A minibinder for a bacterial glutamine amidotransferase domain

The target is a bacterial protein containing a glutamine amidotransferase domain. The site spans several strands, a neighbouring helix and the surrounding loops, and the binder is a miniprotein of 86 residues. None of these binders has been made or assayed; structures and outcomes alike are computed.

The target sequence is: MGIFEEKVKRFQPSADNQMHLKVPQMGWNNIHSLKTDLFKGVAENSYCYFVHGYYASLGEHSIATTDYVLPYSSALHKNNFYGVQFHPEKSAAVGETILRNFIEL

The starting binder is: DLWNEVKKKNIVLDVGIKEPDESEEEVVKDPDSWRILLKNLDGIEAVYDFLKSIGDYVVKLEKNGKVIPAKSKEMTLEEFEEFLNQ

In silico complex, binder last:
Amino acid sequence: MGIFEEKVKRFQPSADNQMHLKVPQMGWNNIHSLKTDLFKGVAENSYCYFVHGYYASLGEHSIATTDYVLPYSSALHKNNFYGVQFHPEKSAAVGETILRNFIEL
Amino acid sequence: DLWNEVKKKNIVLDVGIKEPDESEEEVVKDPDSWRILLKNLDGIEAVYDFLKSIGDYVVKLEKNGKVIPAKSKEMTLEEFEEFLNQ
Repeated sequence: MGIFEEKVKRFQPSADNQMHLKVPQMGWNNIHSLKTDLFKGVAENSYCYFVHGYYASLGEHSIATTDYVLPYSSALHKNNFYGVQFHPEKSAAVGETILRNFIEL
Repeated sequence: DLWNEVKKKNIVLDVGIKEPDESEEEVVKDPDSWRILLKNLDGIEAVYDFLKSIGDYVVKLEKNGKVIPAKSKEMTLEEFEEFLNQ
């Protein structure tokens, strides 16, 4: 029944070192811990564009991680399913590489 | 452009995400939008299972400008497949 252990949560920046972090996250941020051919040719810590206040927690289906308040799943994958939190169409050359990779899969 | 090619040759699903409103019947305003990419319908069960696991946080589904309000726990796999085939 719980096929996806990843949970949806809202960002809650309550720690002092997070006072400058706003919800929703809006802007460029890194993706790292990249997995699968979706990210072929994408360097660790490349930047993508994000605009969201809810995130998926980390789990076995995470194929990209981003840090905003805490580390979370910026991309998920199972079988033919790819889910992304960032906007690849607004993520410049990195986004184009990701989209080309997806077409080639 | 490349994004339009992806949308034409594949399935791109935008999933509206917002914490469920539990007190009033307020209009859900500006939900998050997550992108799900599929080559074809072969991956549909995994997407369906993902949406079911999110539960009440799913407030709408959008594909190619067509929007439906969604309560993912009440949608059948067949209804989901039919929506994606439009």

In the starting model, the binder's second strand pairs with the target, R35 and L37 making backbone hydrogen bonds to target V84 and Y82. The binder's first helix lies against the target helix around L99, F102 and I103, while its third helix covers target F4, V8 and F81. Each round modifies the best design so far, which I call the reference. Replacements are always in the binder.

Round 1 changes L to H at position 2 and L to R at position 37, and this seems to hurt predicted binding badly. In the reference, L2 rests against target E96, L99, R100 and I103, and the L37 side chain meets target F102. The variant has no reliable placement on the target. Polar groups probably suit this greasy surface poorly, but either replacement could be responsible, and neither is kept.

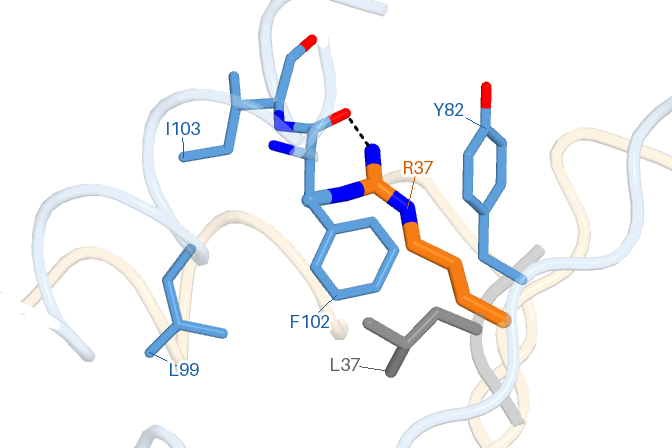
L to R at position 37, with the old side chain gray, the new one orange, and target Y82, L99, F102 and I103 blue. In every panel, a dashed line is a polar contact in that particular model; only those that persist from model to model count as bonds in the text.

Round 2, K to T at position 39 with Y to Q at position 57, is a large step backward in predicted binding. K39 hydrogen-bonds to the backbone of target F102 and I103, near the end of their helix, while Y57 lies against target V8 and Y54. Threonine may be too short to stand in for lysine, and glutamine offers no ring, but there is no trustworthy complex in which to check either idea. Both are dropped.

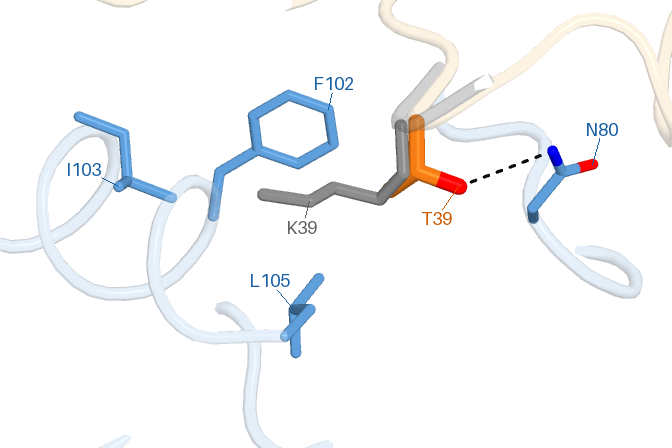
K to T at position 39, beside target N80, F102, I103 and L105.

Round 3 brings D to N at position 42 and I to M at position 54, and the computed verdict is neutral. N42 makes a backbone hydrogen bond to target N80, which the aspartate only grazes, and methionine covers target V8 as isoleucine does. Both replacements are fairly conservative, which may be why so little changes. The reference stays.

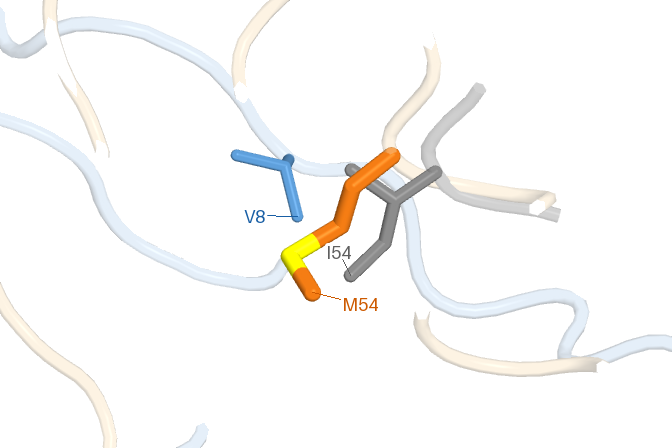
I to M at position 54, next to target V8.

Round 4 has N to M at position 10 and K to L at position 39, and honestly, the prediction looks like a big step backward. Both original residues touch target F102, and the variant cannot be placed with confidence. Leucine lacks the amine that lysine offers to the target backbone. That casts suspicion on position 39 again, though here too it changes in company. Neither replacement is retained.

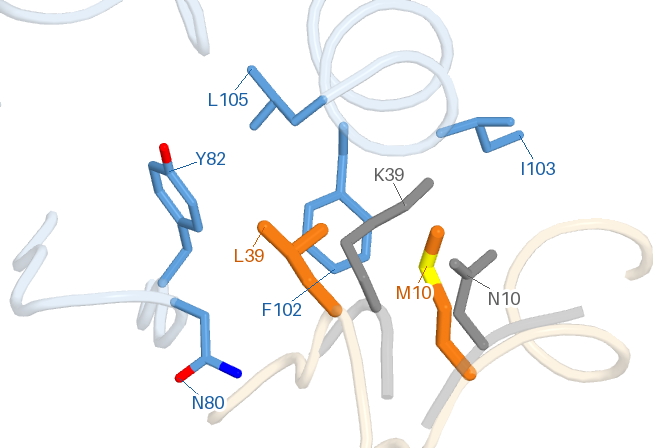
K to L at position 39 and N to M at position 10, with target N80, Y82, F102, I103 and L105.

Round 5, P to V at position 69, seems to hurt modelled binding and is set aside. This position, in the binder's fourth strand, has no lasting target contact with either side chain. Elsewhere, binder E19 lets go of target Y54 and binder V6 of target L99, while the gains include a salt bridge from binder R35 to target E89. The effect is presumably indirect.

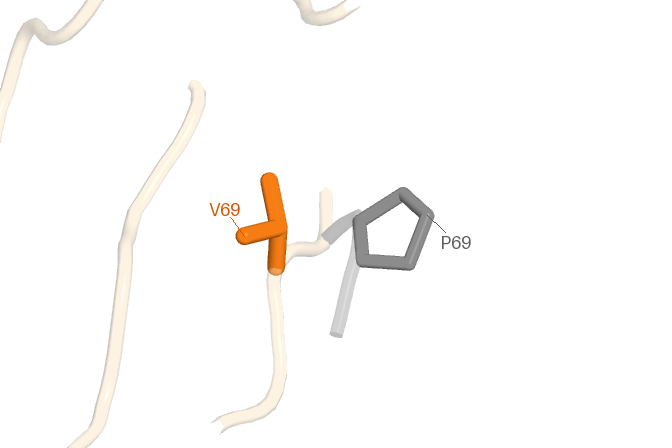
P to V at position 69, with the old binder laid onto the new pose and no target residue close enough to draw.

Round 6 combines R to N at position 35, D to N at position 42 and G to N at position 43, and in predicted binding it falls far behind the reference. No dependable complex emerges, and the set is discarded. Besides pairing strands, R35 hydrogen-bonds to the backbone of target Q85 and F86 and leans on target H87, a long reach for asparagine. Binder D42 and G43 only brush target N80. Since N42 is tolerated in round 3, I suspect the loss of the arginine or of glycine's flexibility.

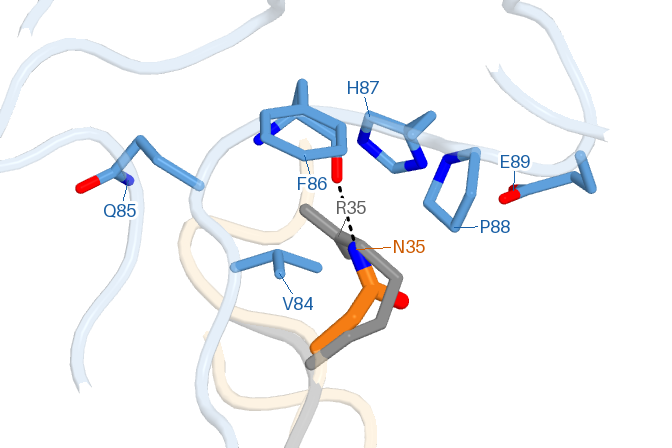
R to N at position 35, alongside target V84 through E89.

Round 7 makes E to D at position 19, I to N at position 36 and A to E at position 46, and the set is computed to destabilize binding. D19 forms a salt bridge with target R10 and hydrogen-bonds to target Y54, but no longer lies against it as glutamate does. Position 46 trades contact with target K78 for a hydrogen bond to target N79. N36 still meets target F81, now putting an amide against the ring in place of hydrocarbon. The new polar bonds may not repay that cost. The reference is unchanged.

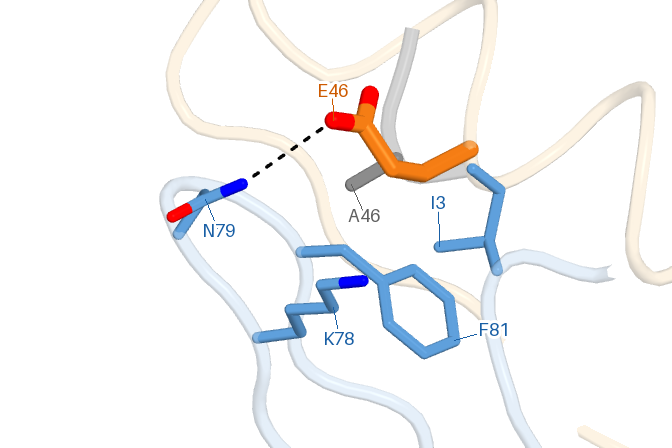
A to E at position 46, among target I3, K78, N79 and F81.

Round 8, with R to I at position 35, D to P at position 49 and Y to E at position 57, looks like a step backward in the model. I35 preserves the pairing with target V84 but loses the hydrogen bonds to target Q85 and F86. Proline, usually awkward in a helix, gives up the aspartate's contact with target I3 and F4. E57 keeps target Y54 but leaves target V8. Any of these losses could matter, and nothing is carried forward.

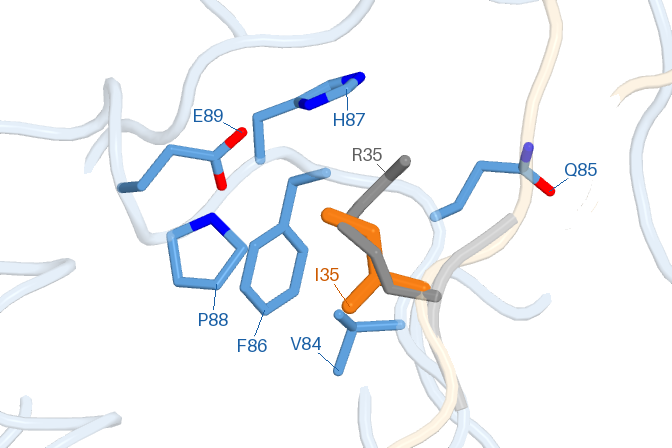
R to I at position 35, with target V84, Q85, F86, H87, P88 and E89.

Round 9, K to E at position 8, seems not to matter for predicted binding and is not adopted. Neither side chain engages the target steadily from this spot on the first helix, which probably explains why a charge reversal is tolerated. Binder R35 exchanges its bonds to target Q85 and F86 for a salt bridge with target E89, at no evident net cost.

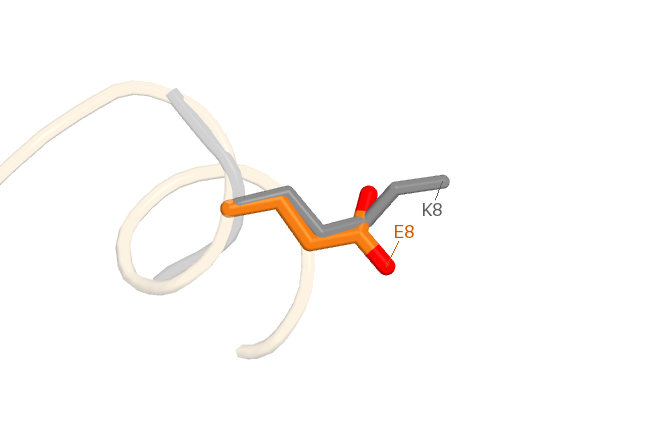
K to E at position 8, with no target residue near enough to draw.

Round 10, K to P at position 18, is neither a gain nor a loss in predicted binding. This loop position just skims target Y54 either way. Its neighbour E19 leaves target Y54 for a salt bridge with target R10, which binder P20 now touches too. The exchange appears to be even, and the starting design remains the reference.

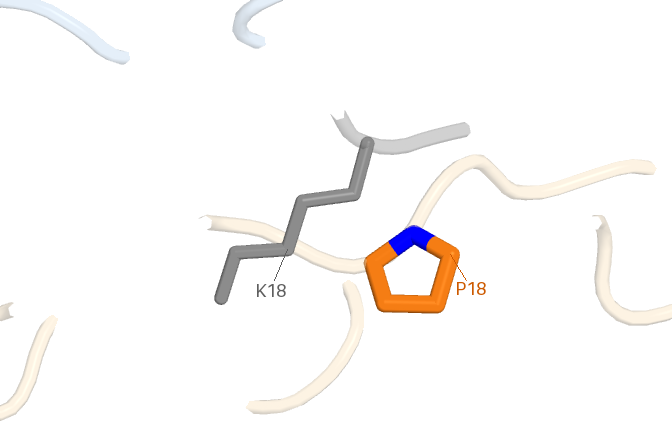
K to P at position 18, with the old binder laid onto the new pose and no target residue within drawing range.

Round 11 joins K to E at position 8, N to Y at position 10 and A to I at position 46, and the computed verdict is stabilizing for binding. E8 still has no steady partner. Y10 keeps the asparagine's contact with target F102 and extends to target I103. Where alanine meets only target K78, I46 also reaches target I3, F4, N79 and F81. Binder K39 and D42 add backbone hydrogen bonds to target N80, and K39 reaches the backbone of target L105. With E8 neutral alone, fuller hydrophobic coverage at position 10, 46 or both is the likely cause. All three replacements enter the new reference.

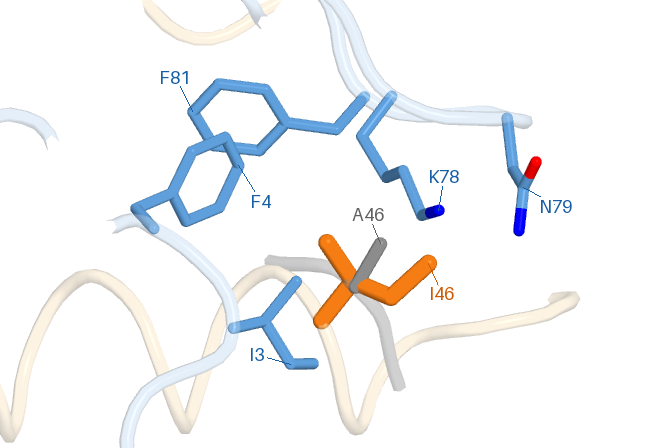
A to I at position 46, among target I3, F4, K78, N79 and F81.

Round 12 takes Y to D at position 10, R to P at position 35 and L to W at position 38, and frankly the prediction looks far worse. The model settles on no convincing complex. Aspartate would put charge where tyrosine covers target F102 and I103, proline lacks both the backbone NH useful for pairing with target V84 and arginine's reach, and tryptophan adds bulk where leucine touches target N80. These effects cannot be separated, and the reference stands.

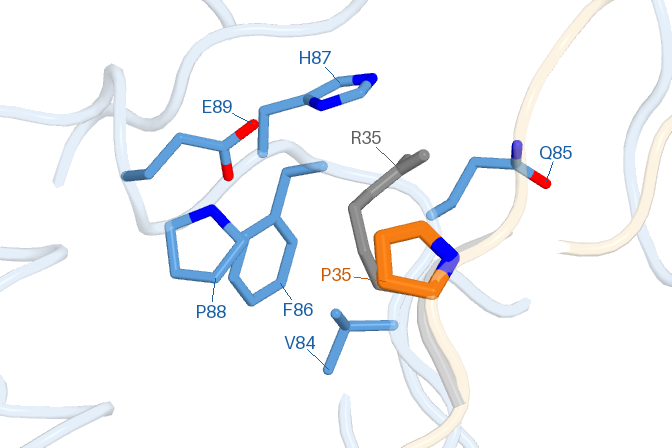
R to P at position 35, beside target V84 through E89.

Round 13, I to H at position 36, seems to weaken predicted binding, so isoleucine stays. Histidine still contacts target F81, but binder L38 loses target N80, and binder D49 loses its contact with target G2 and its hydrogen bond to the backbone of target I3. Taken with the asparagine of round 7, this suggests that a nonpolar, strand-favouring side chain fits best against that ring.

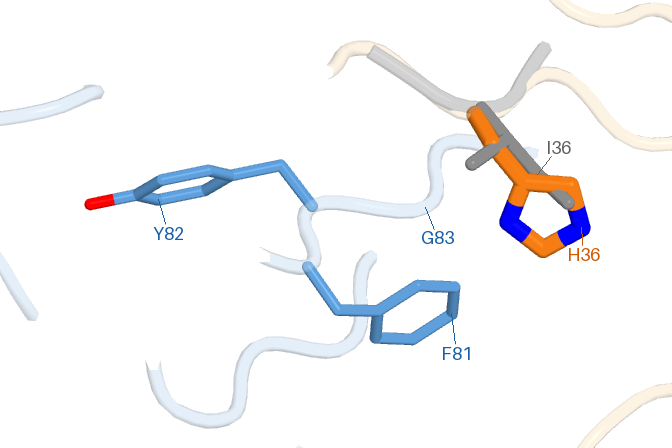
I to H at position 36, with target F81, Y82 and G83.

Round 14 changes S to Q at position 33, V to S at position 47 and I to V at position 54, a large step back from the reference in computed binding. S33 makes a backbone hydrogen bond to target Q85, while V47 and I54 sit on target F81 and V8 respectively. The variant's placement is too uncertain to read. Thinning the third helix's hydrophobic face is one plausible cause, and crowding at position 33 is another. All are dropped.

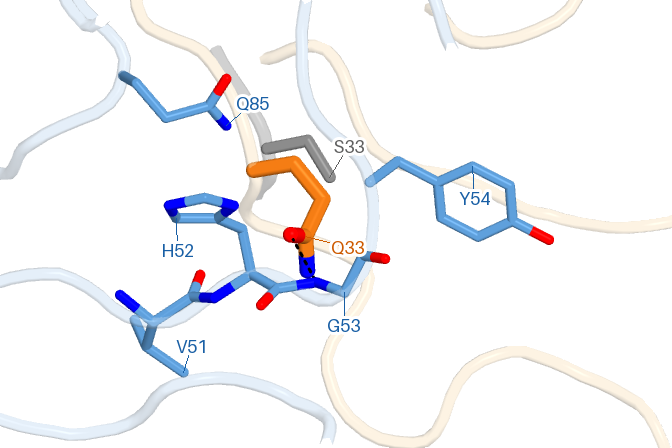
S to Q at position 33, near target V51, H52, G53, Y54 and Q85.

Round 15 repeats P to V at position 69, and this time the computed verdict is stabilizing, so valine joins the reference. The position still has no persistent target contact. Binder F50 regains target L76, while binder E19 and W34 lose packing against target Y54 and V84 respectively. Valine generally suits a strand better than proline, but that is equally true in round 5. The effect seems to depend on the rest of the sequence, and the contacts do not explain the reversal.

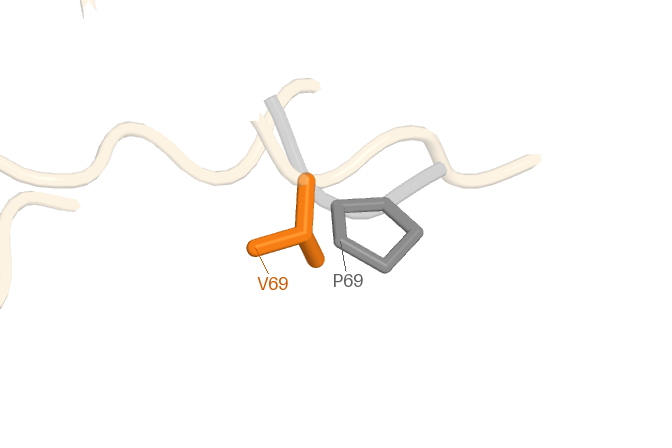
P to V at position 69, with no target residue close enough to show.

Round 16, E to Y at position 5 with D to G at position 21, looks like an improvement in predicted binding, and both are kept. Tyrosine meets target I103 as glutamate does, but offers it a broader nonpolar face. Position 21 has no steady contact before or after, yet nearby E19 gains a salt bridge to target R10, a hydrogen bond to the backbone of target G53 and contact with target Y54. Glycine may let that loop settle. Some contacts lapse, including binder I54 with target V8, and neither replacement can take sole credit.

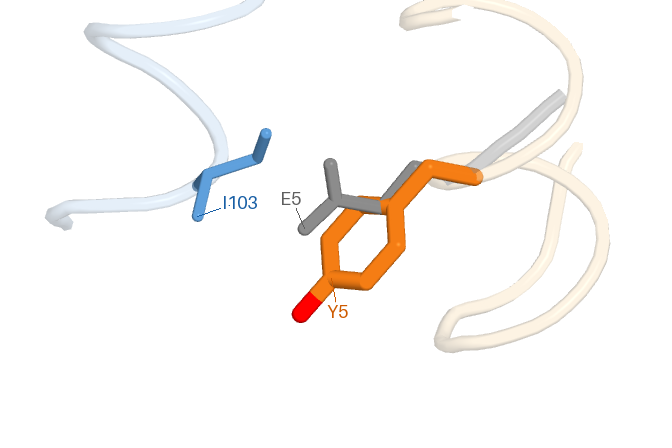
E to Y at position 5, next to target I103.

The best design overall is the one from round 16, carrying Y5, E8, Y10, G21, I46 and V69. It is predicted to bind far better than the start, with a confidently modelled interface.

Its sequence is: DLWNYVKEKYIVLDVGIKEPGESEEEVVKDPDSWRILLKNLDGIEIVYDFLKSIGDYVVKLEKNGKVIVAKSKEMTLEEFEEFLNQ

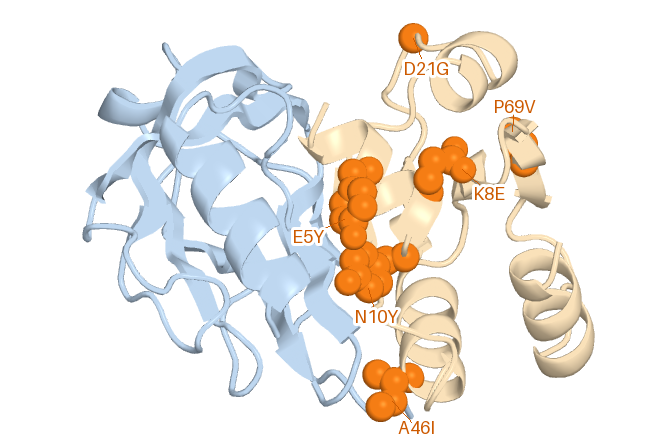
The whole final complex, with the target pale blue, the binder pale orange and the side chains that differ from the start as orange spheres.

The predictions favour a binder strand that pairs with target V84 and Y82 through positions 35 and 37, with hydrophobic cover on either side. Toward target L99, F102 and I103, that means aliphatic or aromatic side chains, here L2, W3, Y5, V6, Y10 and L37. Toward target I3, F4 and F81, it means I36, I46, V47 and F50, with position 36 the only one tested alone. Long hydrogen-bond donors appear to suit the exposed target backbone, R35 at target Q85 and F86 and K39 at the end of the target helix, while an acidic residue at position 19 can meet target R10.

The models disfavour designs that put polar groups on those hydrophobic patches, shorten R35 or K39, or bring proline into the pairing strand or third helix, though most of that evidence comes from combined replacements. Extra polar contacts alone are no assurance of better predicted binding, and a position away from the interface, such as 69, is best judged in the sequence that will carry it.